Minibinder design against shikimate kinase

A phenylalanine on one of the target's helices stands out at this site, lying against several side chains of the starting binder. The target is shikimate kinase from Chloroflexota, and the 65-residue binder meets it through its first and third helices. Structures and outcomes here are all computed, so read every effect on binding as a prediction.

Target: MWSGVLATNERNIVLTGFMGTGKTTVGRLVAQQIGWQFVDSDDAIVERAGLSIPEIFTQHGEEVFRQIEREVCRSLAVQQAVVIATGGGMLVDAVNRQIMLDSGFVVCLMATPAAIESRLTGAEATNRPLLQHDWIALFNSRQEAYNMIPHQVDTTDKSPDEVAQEIVNLWRNA

Starting binder, the first lead: MPHYDSFYYDILYLIMEYEMRLNRLLNGEGEEEGLSAEEVEAEIARLRRHIRELEEELERRYGNQ

Structure prediction before any mutation:
Amino acid sequence: MWSGVLATNERNIVLTGFMGTGKTTVGRLVAQQIGWQFVDSDDAIVERAGLSIPEIFTQHGEEVFRQIEREVCRSLAVQQAVVIATGGGMLVDAVNRQIMLDSGFVVCLMATPAAIESRLTGAEATNRPLLQHDWIALFNSRQEAYNMIPHQVDTTDKSPDEVAQEIVNLWRNA
Amino acid sequence: MPHYDSFYYDILYLIMEYEMRLNRLLNGEGEEEGLSAEEVEAEIARLRRHIRELEEELERRYGNQ
């Protein structure tokens, strides 16, 4: 029987953004609200490699990790009706970013540097001056790439449910 | 000032992500993820191990700076 349901307009919803913006939590809520599957790209990397991400870095190095990351990015991009939370620097890479922009509805989740720093100072990070110094450089280095993403949602003073609803509204009105 | 390569920043990013997750679990937020007390304790131990592993790799590769 022909179902009459076509999935041609059900492009993936892709969440990106710096750490501490709630990509995974919000992504699960979005998927739940619209009845779609949820995938975390870091989980897909682990599944493909058979290793944790620290193990990939320490045992195989950056080049192998980037190859797996690129393969996972392309594999996820050809799916439909999936909410994808992207990890690490996947969409900092311009090629990966363009693949996702061409194939899905990409939203960058944001939080202020002050909010992110607050979350770091609540952990043991303040006892590691190297990490504290370099996190600002890391944050700044990624802002140019994230600014290339047209849809941006500030999470600083919002619950995950509020952020998820905002994303669904943006997606339905796109 | 020294130029760190992309690998340095990838390790740094992971350490920071794991520290943020660790902080949420230490503040009791594991229940929102549906984790039992035993699962929370196991995840805390796993995160601490991964952070140490990554910090040792940073020191090994870049510690002469």

Design 1. The L14A variant is predicted to bind better than the current lead. On the binder's first helix, L14 rests against target I53 and F57, whereas alanine only grazes F57. Binder L54 now reaches F57 and binder E19 meets target P129, while E19 and E55 lose their salt bridges to target R128. These mixed changes do not clearly explain the gain. L14A is carried forward.

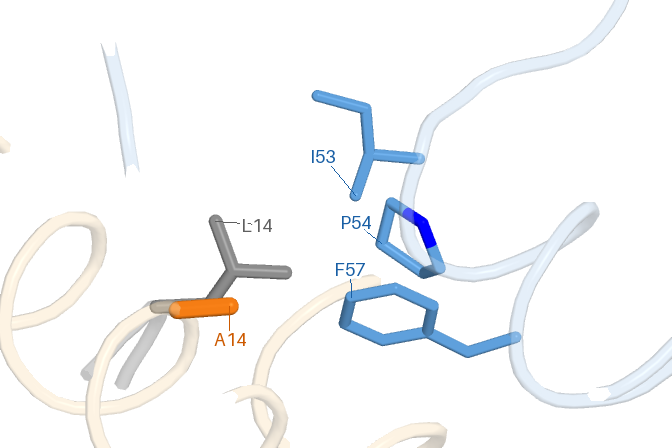
L14A beside target I53, P54 and F57, with the old side chain gray, the new one orange and target residues blue. Here and below, any dashes link polar atoms that lie close in one sampled model; only those that persist from model to model count as bonds in the text.

Design 2. With D10E/I11V/A14L in place, the current lead is expected to be outperformed. The longer E10 keeps the salt bridges to target R66 and R142, though it lies near the like-charged target E62. V11 largely withdraws from target F57, while the restored L14 again covers I53 and F57. The backbone of binder F7 also gains a hydrogen bond to E62. This design alone cannot apportion the credit, and all three replacements enter the lead.

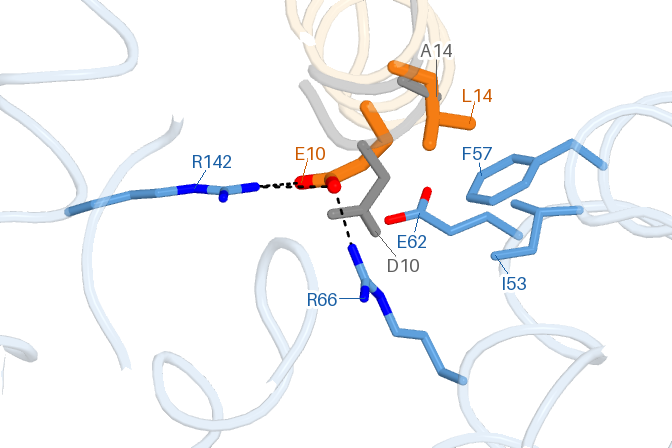
D10E and A14L with target I53, F57, E62, R66 and R142.

Design 3. The E53I mutant looks like an improvement in predicted binding. On the binder's third helix, E53 only brushes target P54 and T58, whereas isoleucine settles against P54. A nonpolar side chain probably suits the proline ring better than a carboxylate does. E53I joins the lead.

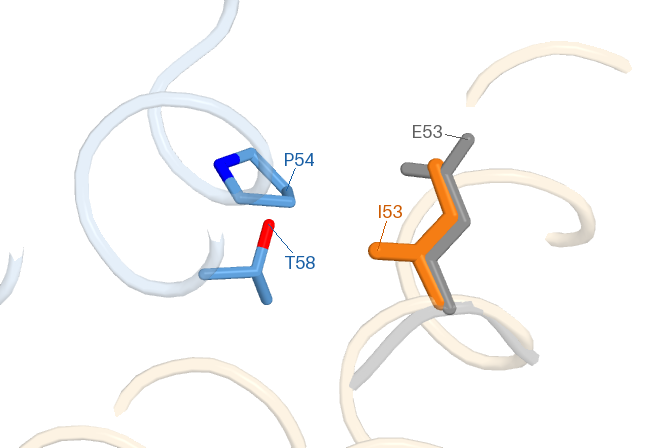
E53I with target P54 and T58.

Design 4. With E17S, the modeled association seems to hold. Binder E17 lies against target M19 and near the negative D42. Serine keeps the M19 contact and removes the like-charge pairing, which apparently costs little to begin with. The lead is unchanged.

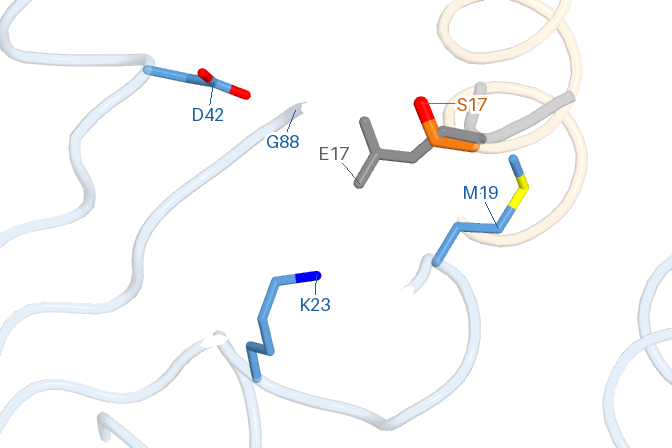
E17S with target M19, K23, D42 and G88.

Design 5. If you make F7Y/E19I/E55W, predicted binding drops sharply. Y7 stays against target F57 but loses the backbone hydrogen bond to E62. I19 gives up target A125 and hardly reaches L120 and L131, while W55 lies on L130 and L131. Neither can pair with target R128 as the glutamates do. That loss may matter, but no replacement is isolated, and none is kept.

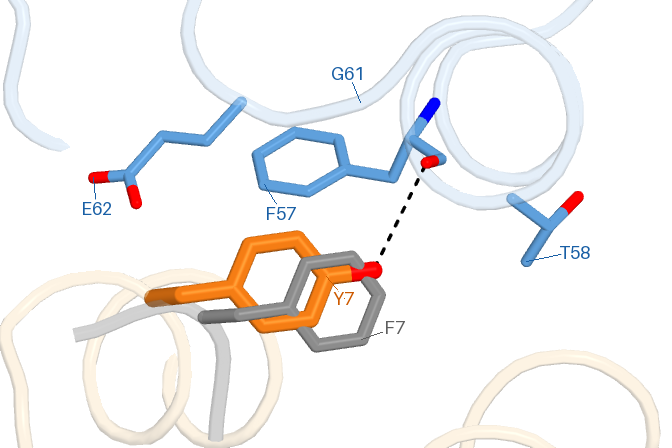
F7Y with target F57, T58, G61 and E62.

Design 6. The F7L/E19Y/I53L variant looks like a worse binder than the current lead in the model. L7 retains the contacts with target F57 and E62, and L53 touches P54 and T58. Y19 lies along target E124, A125 and R128, trading its salt bridge to R128 for a hydrogen bond. Either that trade or the missing ring at position 7 could contribute. The lead stays.

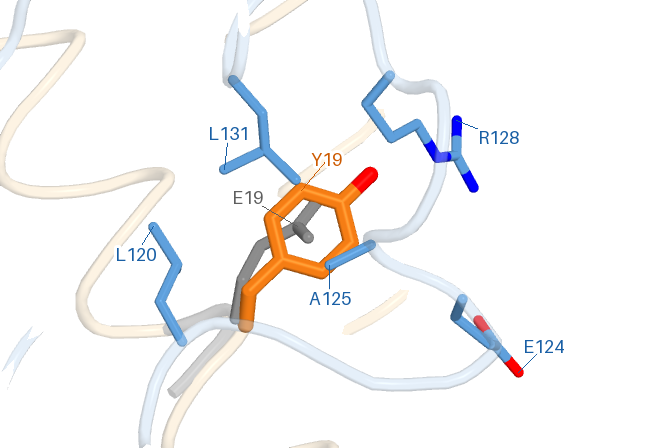
E19Y with target L120, E124, A125, R128 and L131.

Design 7. If Y13V/E19R/I51Q goes ahead, the current lead is predicted to remain by far the better binder. Binder Y13 nestles among target F18, M19, G88, L138 and R142 and hydrogen-bonds to the M19 backbone. Valine reaches only M19 and L138. R19 hydrogen-bonds to the backbone of target L120 and E124, but neither it nor binder E55 pairs with R128. Position 51 has no lasting target contact either way. The vacated tyrosine pocket and the charge reversal are both plausible causes, and the set is dropped.

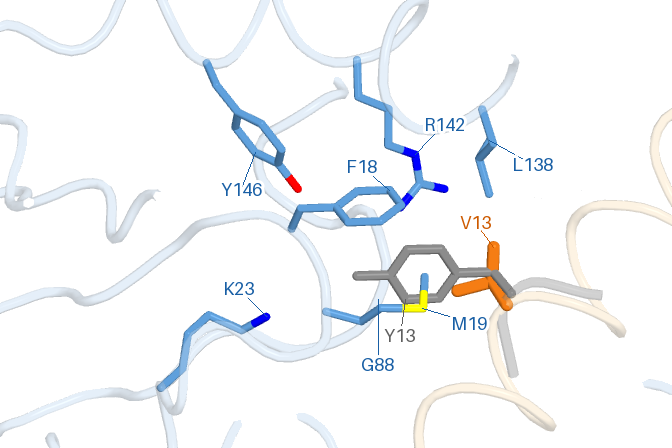
Y13V with target F18, M19, K23, G88, L138, R142 and Y146.

Design 8. Honestly, the E17D mutant looks like a wash in the prediction. Aspartate still touches target M19 and sits near D42. Binder R21 gains a salt bridge to D42, while binder E19 comes near the like-charged target E124, and these may offset each other. The lead keeps E17.

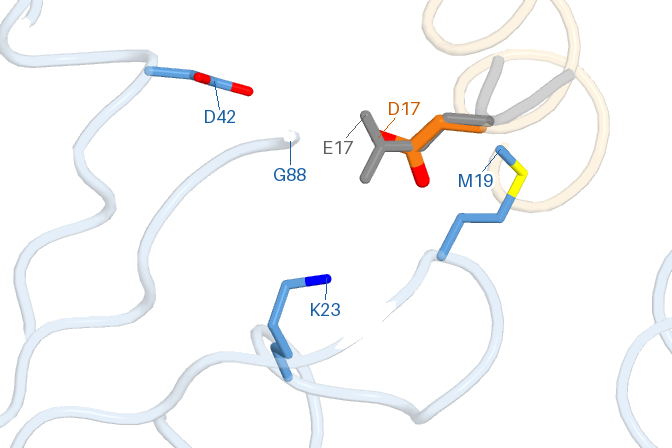
E17D with target M19, K23, D42 and G88.

Design 9. With L14V/E17R/R48I, the computed association deteriorates badly. V14 keeps target I53 but loses F57, which binder V11 now contacts. R17 forms a salt bridge with target D42 but leaves M19, and I48 loses the arginine's faint contact with target E124. The new charge pair does not rescue the combination, perhaps because hydrophobic contact is sacrificed. Nothing is carried forward.

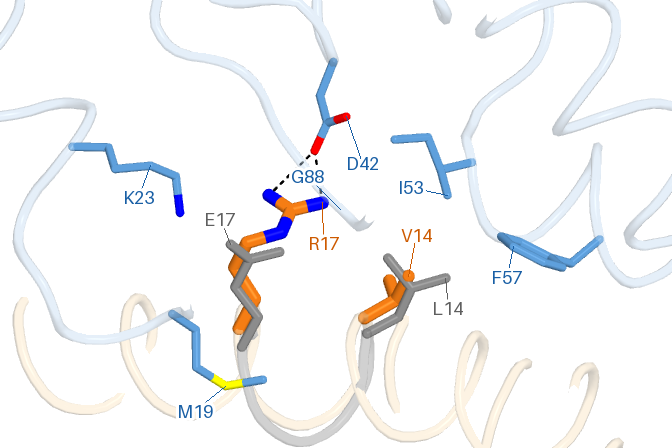
E17R and L14V with target M19, K23, D42, I53, F57 and G88.

Design 10. Make E17I, and predicted binding goes down. Like serine, isoleucine touches target M19 and removes the negative charge near D42, so the contacts do not explain the difference. Since glutamate, aspartate and serine are all tolerated, a branched hydrophobic side chain may fit poorly beside this charged patch. E17 stays.

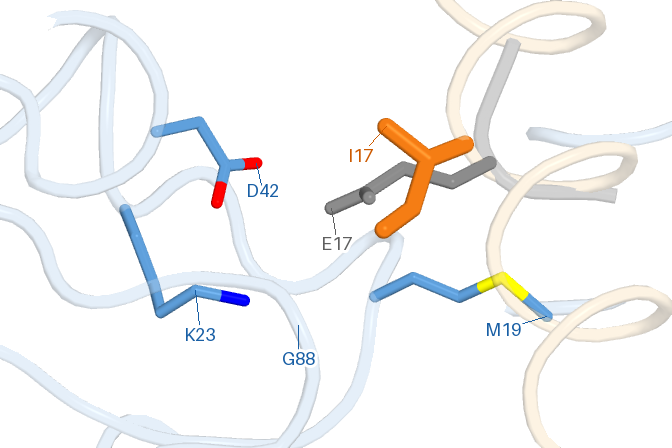
E17I with target M19, K23, D42 and G88.

Design 11. The F7R variant is predicted to bind less well than the current lead. Arginine keeps the backbone hydrogen bond to target E62 and adds a hydrogen bond to the F57 backbone, but no longer lies against F57. The polar contact probably fails to repay the lost contact between the two phenylalanines. F7 is retained.

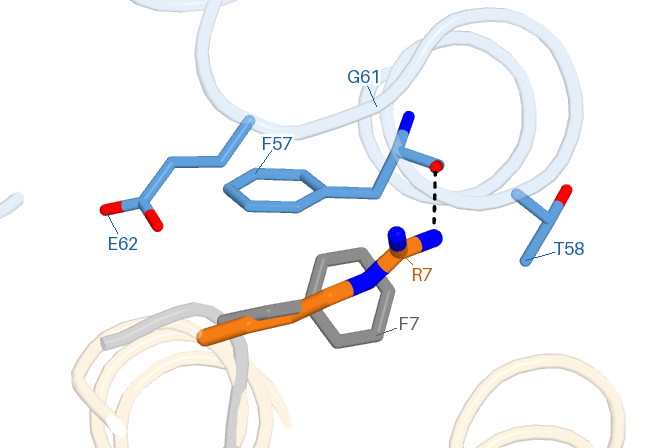
F7R with target F57, T58, G61 and E62.

Design 12. If L12V goes ahead, the current lead is expected to be matched. On the binder's first helix, leucine leans on target D134, while valine meets L131 instead. Exchanging one modest contact for another seems to matter little, and L12 stays.

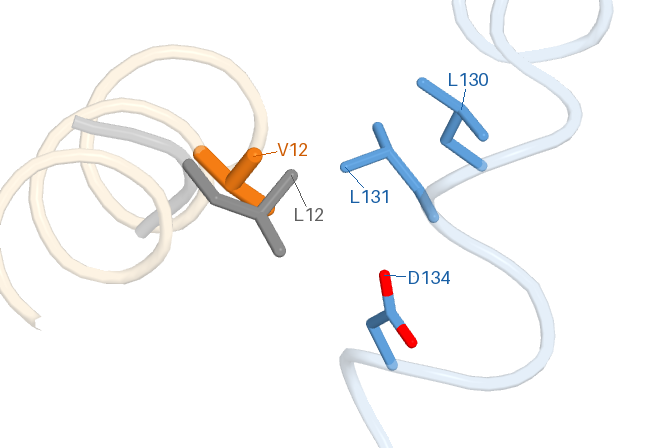
L12V with target L130, L131 and D134.

Design 13. The E10D mutant looks like a step backward in the model. Aspartate still forms salt bridges with target R66 and R142, but loses the close fit against R66, and binder F7 loses its backbone hydrogen bond to E62. The extra methylene probably lets the charges pair with the helix better seated, which suggests that D10E contributes to the gain in design 2. The lead keeps E10.

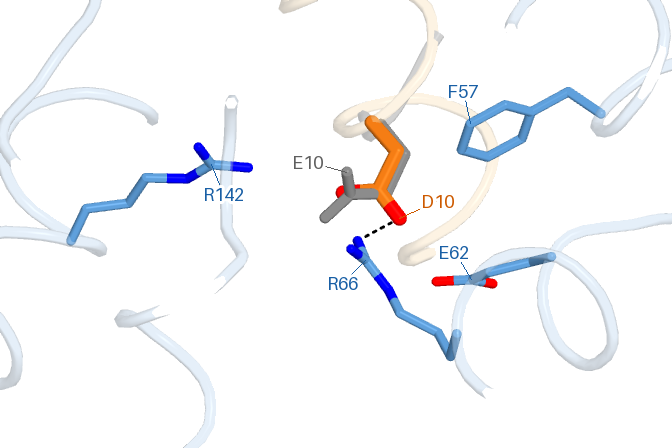
E10D with target F57, E62, R66 and R142.

Design 14. With V11F/Y18E/E55Q, the predicted association seems to deteriorate severely. The complex cannot be modeled reliably, so the new contacts are unknown. In the lead, V11 skims target F57, Y18 covers P54 and E55 pairs with R128. Crowding near F57, a charge beside the proline or a lost salt bridge could each be responsible. None is kept.

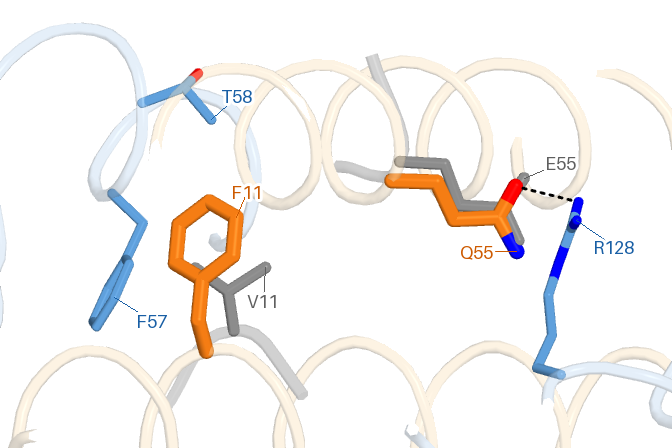
V11F and E55Q with target F57, T58 and R128.

Design 15. If you make N23S, predicted binding stays put. Binder N23 rests against G122 in a target loop, and the shorter serine scarcely reaches it. This contact appears to contribute little, and the lead is unchanged.

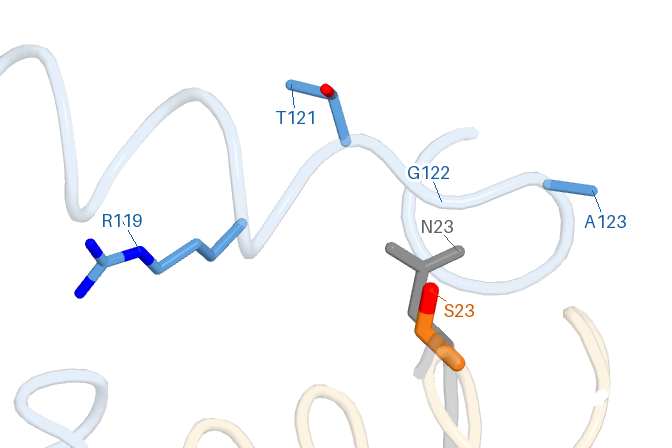
N23S with target R119, T121, G122 and A123.

Design 16. The Y9R variant is predicted to bind neither better nor worse than the current lead. Binder Y9 only grazes target D134 and L138. Arginine grazes L138 and forms no salt bridge with D134, so the position seems peripheral. Y9 stays.

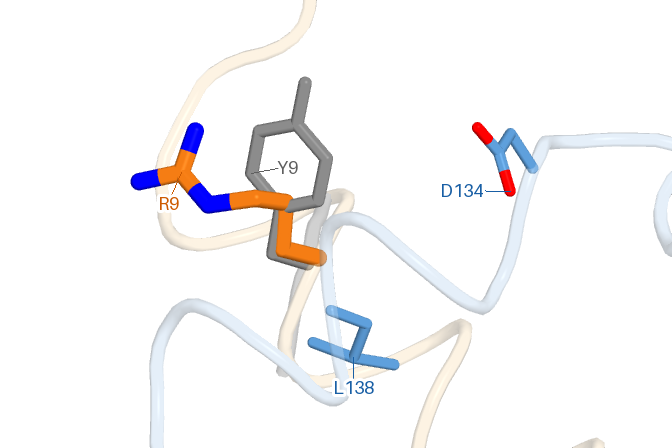
Y9R with target D134 and L138.

Design 17. With E10Q/L12F/E55D, the current lead is expected to be equaled. Q10 turns the salt bridges with target R66 and R142 into hydrogen bonds and removes the like charge near E62. F12 leaves target D134 for the hydrophobic L131, W135 and L138, while D55 still pairs with R128. Gains and losses may cancel, so no replacement is shown to be neutral alone. The lead stands.

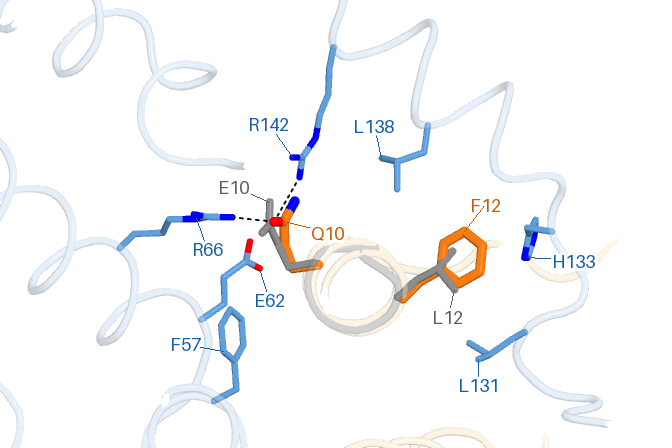
E10Q and L12F with target F57, E62, R66, L131, H133, L138 and R142.

The best overall is design 3, which differs from the start by D10E/I11V/E53I. It is predicted to bind far better than the starting binder, and its interface is modeled with confidence.

Final binder: MPHYDSFYYEVLYLIMEYEMRLNRLLNGEGEEEGLSAEEVEAEIARLRRHIRILEEELERRYGNQ

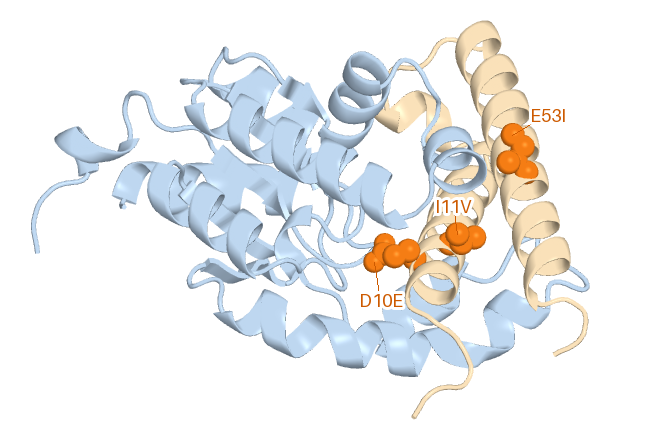
The final complex, with the target pale blue, the binder pale orange and side chains that differ from the start as orange spheres.

The predictions favor a binder that covers target I53, P54 and F57 with nonpolar side chains. The clearest cases are phenylalanine over arginine at binder position 7 and isoleucine over glutamate at 53, with Y18 and L54 also covering the proline. Position 14 depends on context: alanine is favored in the starting binder, yet leucine accompanies E10 and V11 in the best. Facing target R66 and R142, position 10 prefers glutamate to aspartate, and glutamine is tolerated in one combination.

Binder Y13, M16 and M20 surround target M19, while acidic residues at 19 and 55 pair with R128. The case for keeping Y13 and these acids rests on combined replacements, and M16 and M20 are untested. Positions 9, 12 and 23 accept the substitutes tried. Position 17 is best kept acidic or small and polar, avoiding isoleucine. The predictions also caution against giving up hydrophobic contact for a new hydrogen bond or salt bridge.